The binder, a nanobody, covered a largely helical face of a STAS domain-containing protein from Streptomyces, where exposed leucines and a tryptophan lay among polar and charged side chains. All structures and binding effects here were computed, and none was measured experimentally.

Target sequence: MRVSGDLDMHHADEVRSALLGAIAGAPPATEVIIDLTYSSFCDSSGLNALLTARQWAMESGHPLRLGAPSHQMLRLMEITDTVGLFAIGPVPQDREPEV

Starting nanobody: QVQLQESGGGLVQAGGSLRLSCAASGRTSSILIMGWFRQAPGTEREFVAAIEVSRDSPYYADSVKGRFTISIDKAKNTVYLQMNSLKPEDTAVYYCAALVLISQLKQKMYWGQGTQVTVSS

Predicted complex (target, then binder):
Amino acid sequence: MRVSGDLDMHHADEVRSALLGAIAGAPPATEVIIDLTYSSFCDSSGLNALLTARQWAMESGHPLRLGAPSHQMLRLMEITDTVGLFAIGPVPQDREPEV
Amino acid sequence: QVQLQESGGGLVQAGGSLRLSCAASGRTSSILIMGWFRQAPGTEREFVAAIEVSRDSPYYADSVKGRFTISIDKAKNTVYLQMNSLKPEDTAVYYCAALVLISQLKQKMYWGQGTQVTVSS
């Protein structure tokens, strides 16, 4: 799933809902990839949305990873000691973007 | 810090209906998502339905879409699962679950004890 725009207090609820929808619609046991290529800013509200998606995907039997997180996002995760909670890896070039 | 109590399970014939309830108590203001999972003997636990508390937004597994409806009474912190057109393959223990924000940037899943639903042919 592709996320566009800022992951901040104004957008976090919408992003969380879109991520939960993508997880619910994913084929059983398949990996869910959050494509962050077009999202440059994240605050604690946005980070909470990502953590919610991570936890819910894990409990729903879906591996989850972040693709192309911005430097600012990585710094926030480092400062908050949450970077270890996420699997981070490449965005597949042959997958079509979702939402 | 969150306790979940399921009710409403039982035995029903195929094509019938049941309504499950799950009441949350404790630190309920921090609940982000409530939902239902199920597990039949010899299978892994599977997602059934969930609802995002703040947006009242429901989500369903493909296997139950159109037959099951999840809803929430926020004043009572109670989630409901209306199960219609029940099939023998819906037979399972149904677990209520709540994803809770337990501190800044920390979340935890809480589980009920489960309620048995048996659908006879």

Numbering runs sequentially along each chain and follows no antibody scheme. Every substitution was in the nanobody, and each candidate was built on and compared with the working design, the best so far.

## Candidate 1

Y59->D replaced a CDR2 tyrosine that lay against target L20 and G21 and hydrogen-bonded to the S17 backbone. L99->K replaced a CDR3 leucine touching target T52, Q55 and W56.

The pair was expected to hurt badly, and no reliable binding arrangement emerged. Burying charges where uncharged side chains had fitted was a plausible cause.

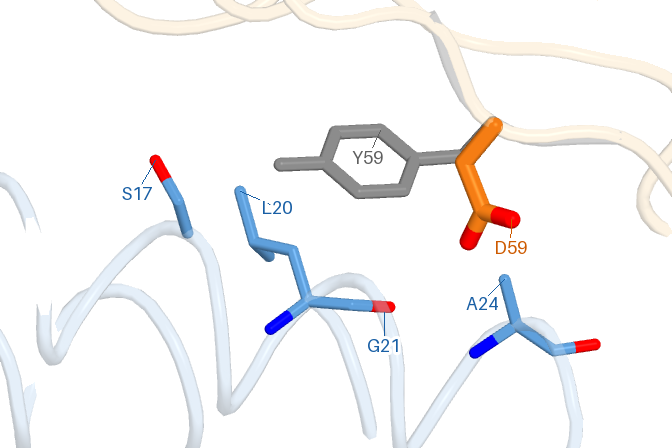
Y59->D overlaid on the earlier pose near target S17, L20 and G21, with the old side chain gray, the new orange and target residues blue. Throughout, dashed lines are the polar contacts of just the one model drawn; some don't hold up in repeat predictions, and the text doesn't count them.

## Candidate 2

I33->P changed a CDR1 contact with target L20 and W56. Q107->G removed a CDR3 side chain that touched target L51 and T52, at a position hydrogen-bonded to T52 and the N48 backbone.

Predicted binding suffered severely, with no dependable pose. Glycine may have loosened CDR3, but the two effects could not be separated.

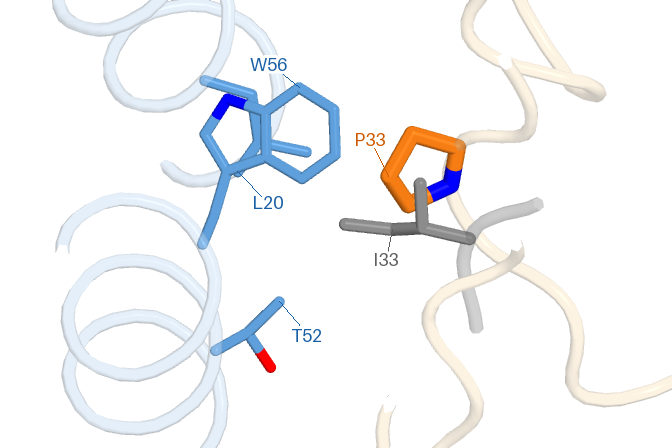
I33->P beside target L20, T52 and W56.

## Candidate 3

L32->T altered a CDR1 residue that only grazed target T52, while Q107->N shortened the hydrogen-bonding glutamine.

Little change was expected, and the working design stayed. T32 found no lasting partner, and N107 traded the glutamine's contacts for one with target Q55. Those hydrogen bonds therefore seemed dispensable in this combination.

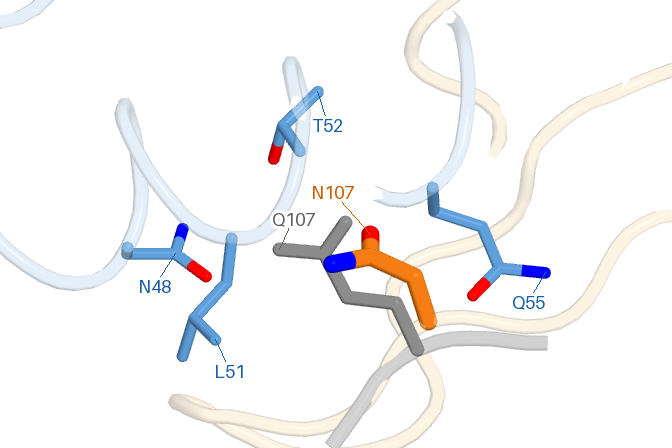
Q107->N near target N48, L51, T52 and Q55.

## Candidate 4

E52->Y replaced a CDR2 glutamate that formed a salt bridge with target R16, hydrogen-bonded to S17 and touched L20. Q107->Y enlarged the residue beside target L51 and T52.

These were expected to hurt. Y52 hydrogen-bonded to target D13 and R16, and Y107 to N48, but the salt bridge vanished, as did binder S54's bond to R16. Neutral hydrogen bonds may have been poor compensation for the charge pair.

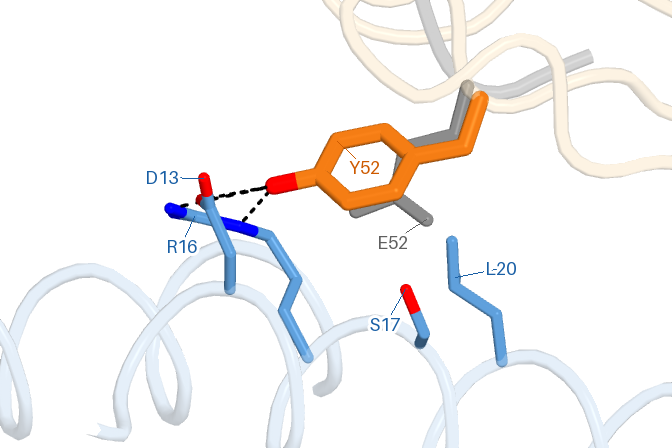
E52->Y among target D13, R16, S17 and L20.

## Candidate 5

R55->L and Y59->K replaced CDR2 residues hydrogen-bonded to target S17. L99->Y enlarged the leucine beside target W56, and L105->H changed a CDR3 leucine nestled among target L47, L51, T80 and T82.

The expected harm was large. K59 and H105 hydrogen-bonded to target S17 and S44 respectively, but L55 lost S17, Y99 lost W56, and H105 lost L51 and T82. Poorer nonpolar packing may have contributed, though no single substitution could be blamed.

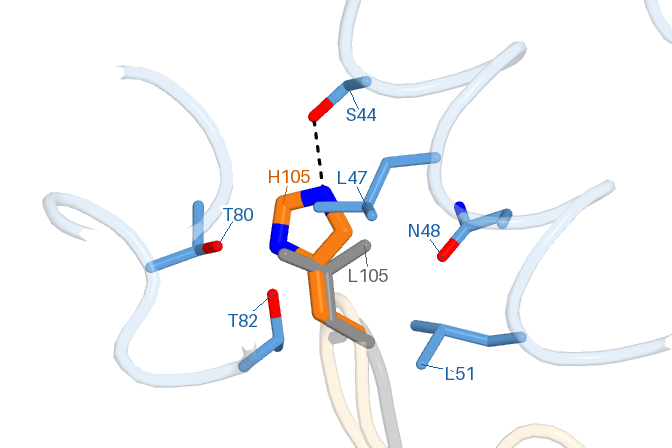
L105->H near target S44, L47, L51, T80 and T82.

## Candidate 6

S57->M replaced a CDR2 serine that brushed target S17, and L99->V shortened the leucine spanning target T52, Q55 and W56.

This candidate was expected to hurt binding. M57 made no stable contact, and V99 kept Q55 and W56 but lost T52, suggesting that leucine's reach was useful.

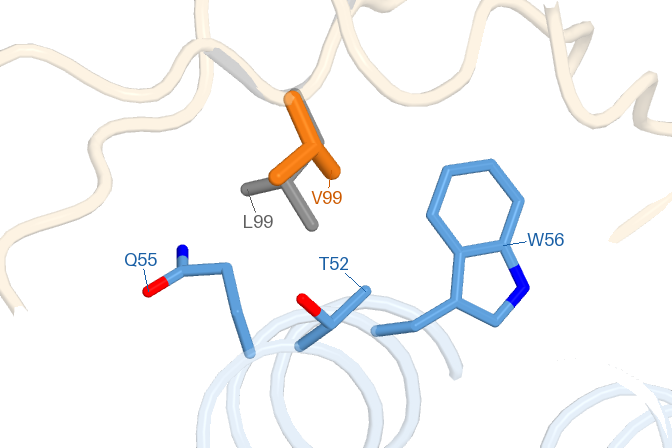
L99->V beside target T52, Q55 and W56.

## Candidate 7

E52->A removed the carboxylate paired with target R16. M109->L swapped a flexible CDR3 methionine, resting against target W56 and E59, for a branched residue.

A steep loss was predicted, and the complex could not be modelled with confidence. The missing salt bridge was a likely factor, although leucine may also have fitted poorly.

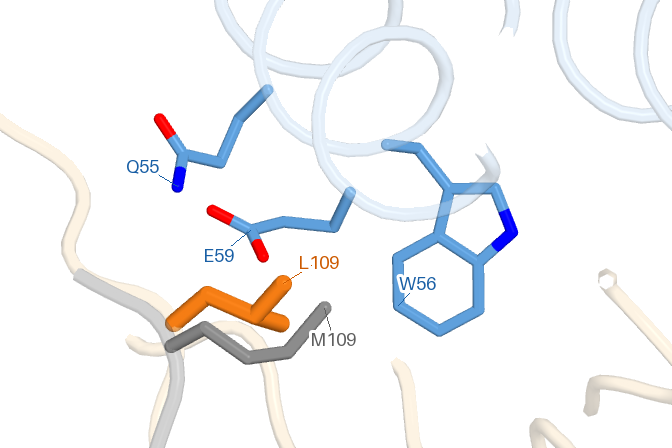
M109->L near target Q55, W56 and E59.

## Candidate 8

I33->F put a ring where isoleucine had met target L20 and W56, and E52->G deleted the side chain bound to target R16 and S17.

Together they were expected to hurt. F33 touched target R16, L20 and T52 but left W56, G52 made no lasting contact, and binder S54 lost R16. The ring apparently could not make up for the polar network.

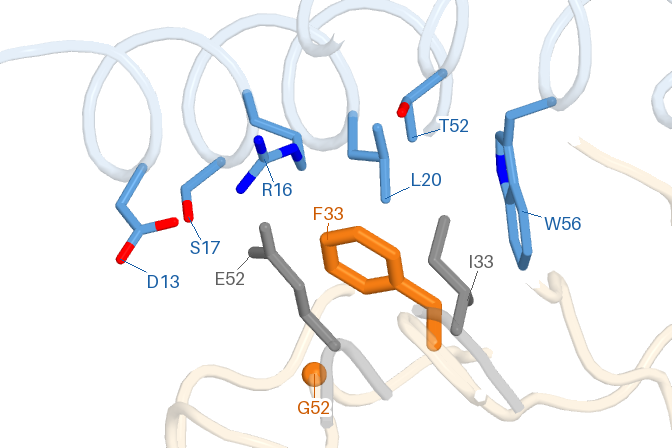
I33->F and E52->G near target R16, S17, L20 and W56.

## Candidate 9

E52->D shortened the acid facing target R16, and L99->K charged the position lying against target T52, Q55 and W56.

The combination was expected to hurt greatly and gave no trustworthy pose. Both candidates carrying K99 had now ended this way, casting suspicion on the lysine without isolating it.

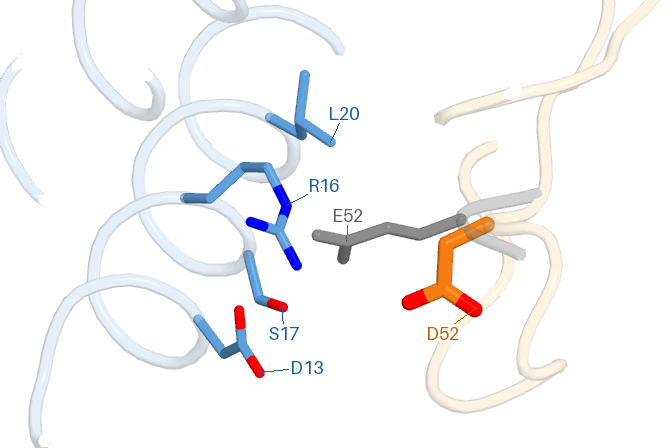
E52->D overlaid on the earlier pose near target D13, R16, S17 and L20.

## Candidate 10

L32->I reshaped the residue skimming target T52. M34->V changed a CDR1 residue with no consistent target contact.

The pair was expected to help and became the working design. I32 lay against target R16, while V34 remained out of contact. Binder framework residues F37 and W111 gained target S60 and E59 respectively, but these contacts had also appeared in poorer candidates. Better seating of CDR1 was a possible explanation.

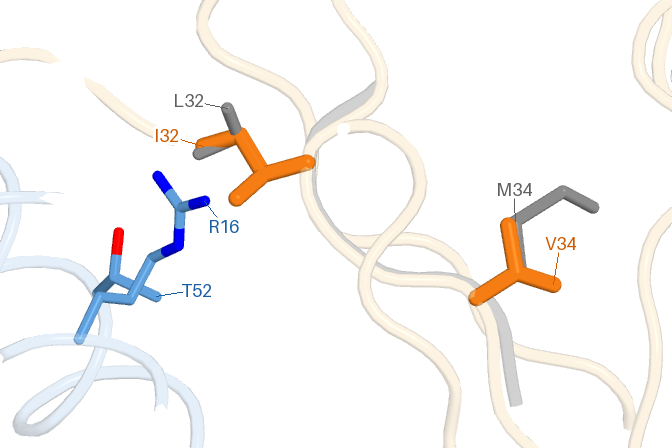
L32->I and M34->V with target R16 and T52.

## Candidate 11

G35->F added bulk to a CDR1 position just within reach of target W56. E52->D shortened the glutamate engaging target R16, S17 and L20.

The predicted effect was to hurt binding. D52 kept the salt bridge but lost S17 and L20, so charge alone seemed insufficient. F35 reached target W56 while binder F37 lost it, suggesting that one ring displaced the other.

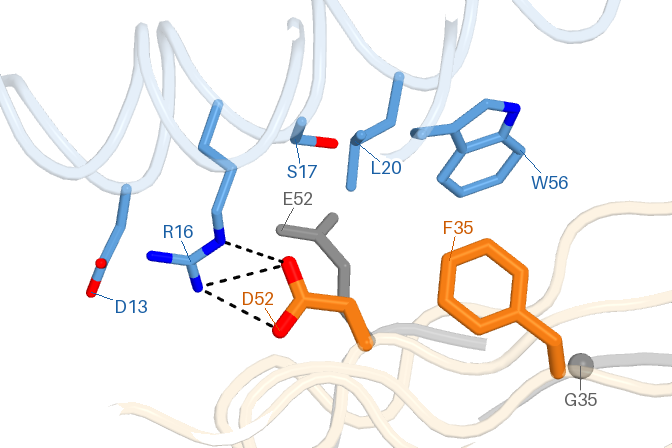
E52->D and G35->F near target R16, S17, L20 and W56.

## Candidate 12

I33->P again replaced the isoleucine touching target L20 and W56, this time with Q104->R at a CDR3 position that scarcely met target S44.

Expected to help, both substitutions entered the working design. P33 kept only W56, and R104 hydrogen-bonded to S44, possibly steadying CDR3. Proline was thus tolerated here, which pointed toward Q107->G as the problem in candidate 2, although the backgrounds differed.

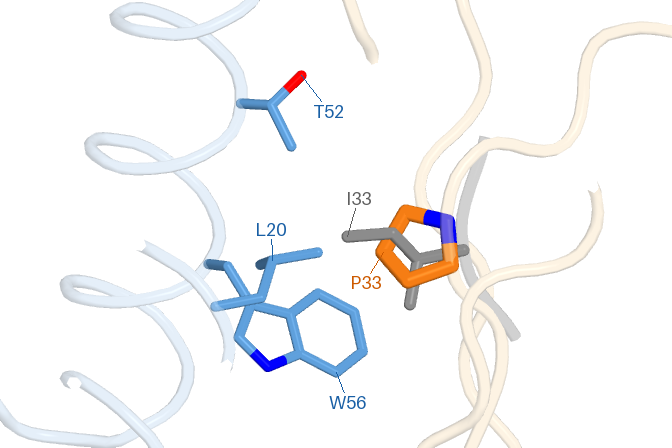
I33->P with target L20, T52 and W56.

## Candidate 13

P33->V changed the contact with target W56, and R104->L removed the side chain bonded to target S44.

The pair was expected neither to help nor to hurt, and was not kept. V33 still touched W56, while L104 had no steady partner. The S44 bond was apparently not essential, unless valine offset its loss.

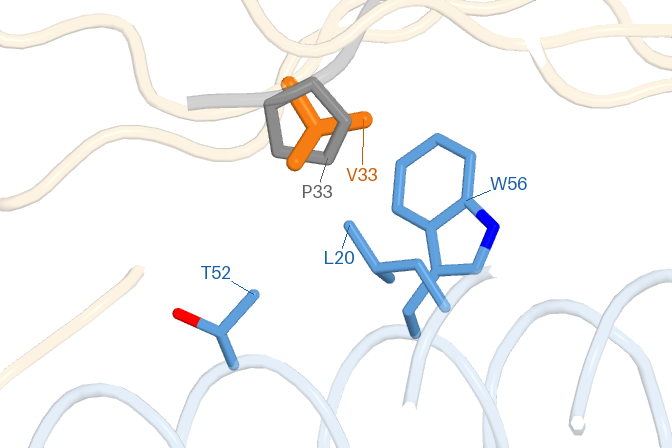
P33->V beside target L20, T52 and W56.

## Candidate 14

L101->V trimmed a CDR3 residue in marginal contact with target N48. M109->I replaced the methionine against target W56 and E59.

The changes were expected to hurt. I109 retained both partners, V101 had no lasting contact, and binder L105 lost a contact it had acquired with target S44. These small differences did not clearly explain the result.

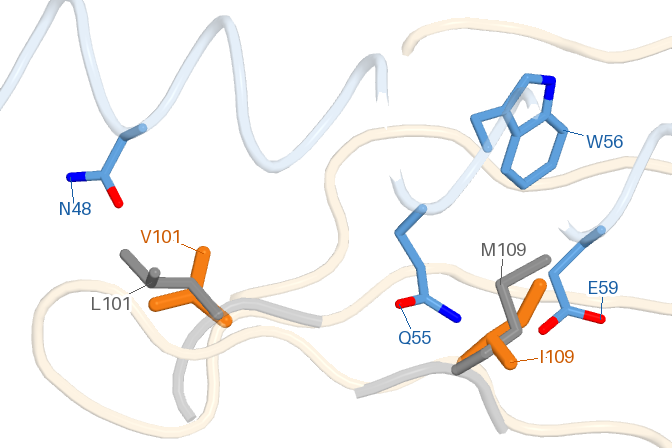
M109->I and L101->V near target N48, Q55, W56 and E59.

## Candidate 15

P33->A shrank the residue against target W56, and S54->G removed a CDR2 hydroxyl at a position hydrogen-bonded to target R16.

Considerable harm was expected. A33 still reached W56, but both G54 and binder I32 lost R16. Weaker support around that arginine, perhaps with floppier loops, was a plausible cause.

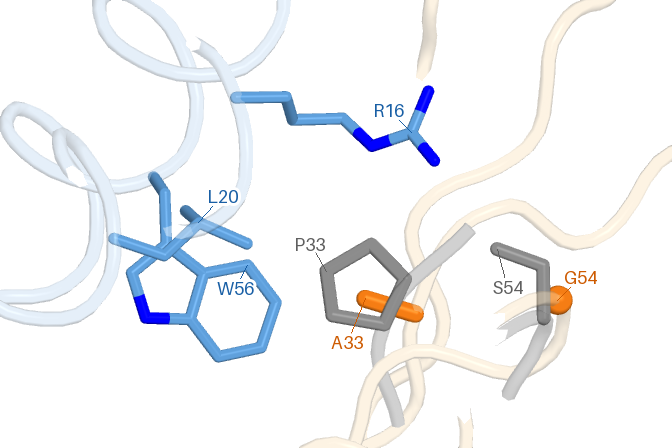
P33->A and S54->G near target R16, L20 and W56.

## Candidate 16

P33->V revisited the contact with target W56. In CDR3, L101->Q replaced the leucine grazing target N48, S103->G changed a residue without a steady partner, and L105->V shortened one touching target S44, L47, L51 and T80.

This set was expected to help and became the working design. V33 kept W56, Q101 and the R104 backbone hydrogen-bonded to target N48, and V105 exchanged L51 for T82. An amide suited the polar N48, and glycine may have let the loop settle, but no substitution earned individual credit.

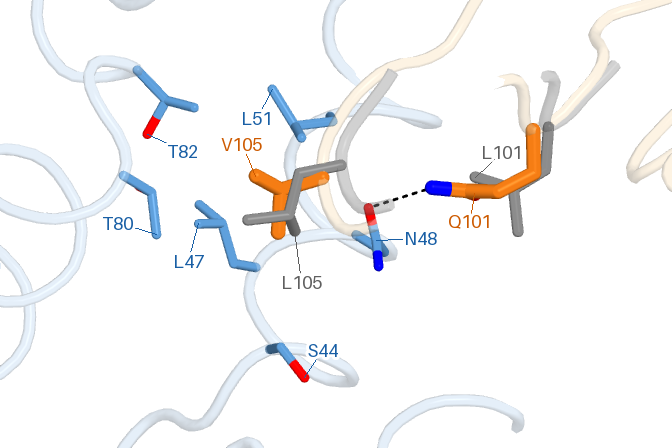
L105->V and L101->Q near target S44, L47, N48, T80 and T82.

## Candidate 17

E52->K and S54->R put positive charges at positions bonded to target R16. Y59->T removed the ring over target S17, L20 and G21, and R104->I changed the residue whose backbone bound target N48.

They were expected to hurt heavily, and no credible pose was found. Repulsion from R16 was a likely contributor.

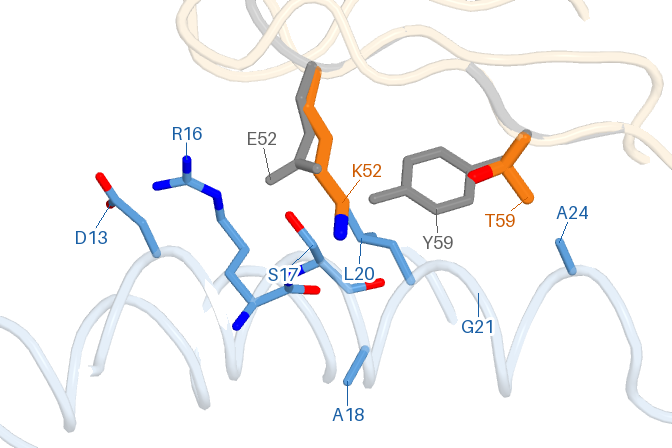
E52->K and Y59->T overlaid on the earlier pose near target R16, S17, L20 and G21.

## The resulting design

Candidate 16 was the best overall, with a confidently modelled interface and far better predicted binding than the start. Its net substitutions were L32->I, I33->V, M34->V, L101->Q, S103->G, Q104->R and L105->V.

Final nanobody: QVQLQESGGGLVQAGGSLRLSCAASGRTSSIIVVGWFRQAPGTEREFVAAIEVSRDSPYYADSVKGRFTISIDKAKNTVYLQMNSLKPEDTAVYYCAALVQIGRVKQKMYWGQGTQVTVSS

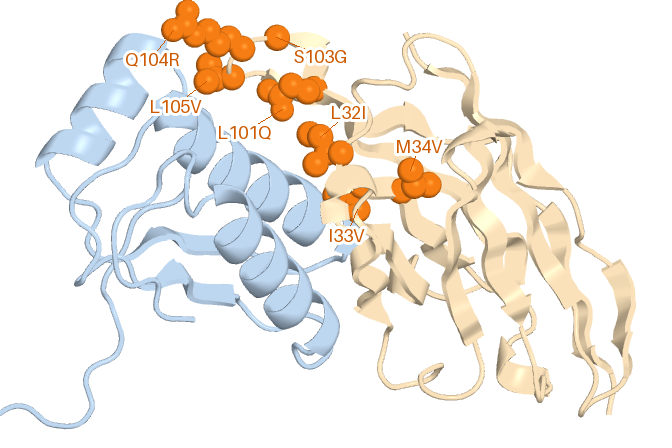
The final complex, with the target pale blue, the binder pale orange and side chains differing from the start as orange spheres.

The predictions favored glutamate at binder position 52 and serine at 54 facing target R16, with I32 alongside and R55 and Y59 engaging target S17. Around target W56 they favored hydrophobic side chains: valine or proline at binder 33, F37, F47, A50, L99 and M109. Binder R45 paired with target E59 throughout the starting and final models but was never varied. In CDR3, the preferred combination placed binder Q101 and Q107 near target N48 and T52, and a compact aliphatic residue at 105 against target L47, T80 and T82.

Because substitutions always came in groups, these preferences remained inferences. The predictions argued against replacing binder E52, even with aspartate, placing positive charge opposite target R16, putting lysine at binder 99, or crowding target W56 with another ring.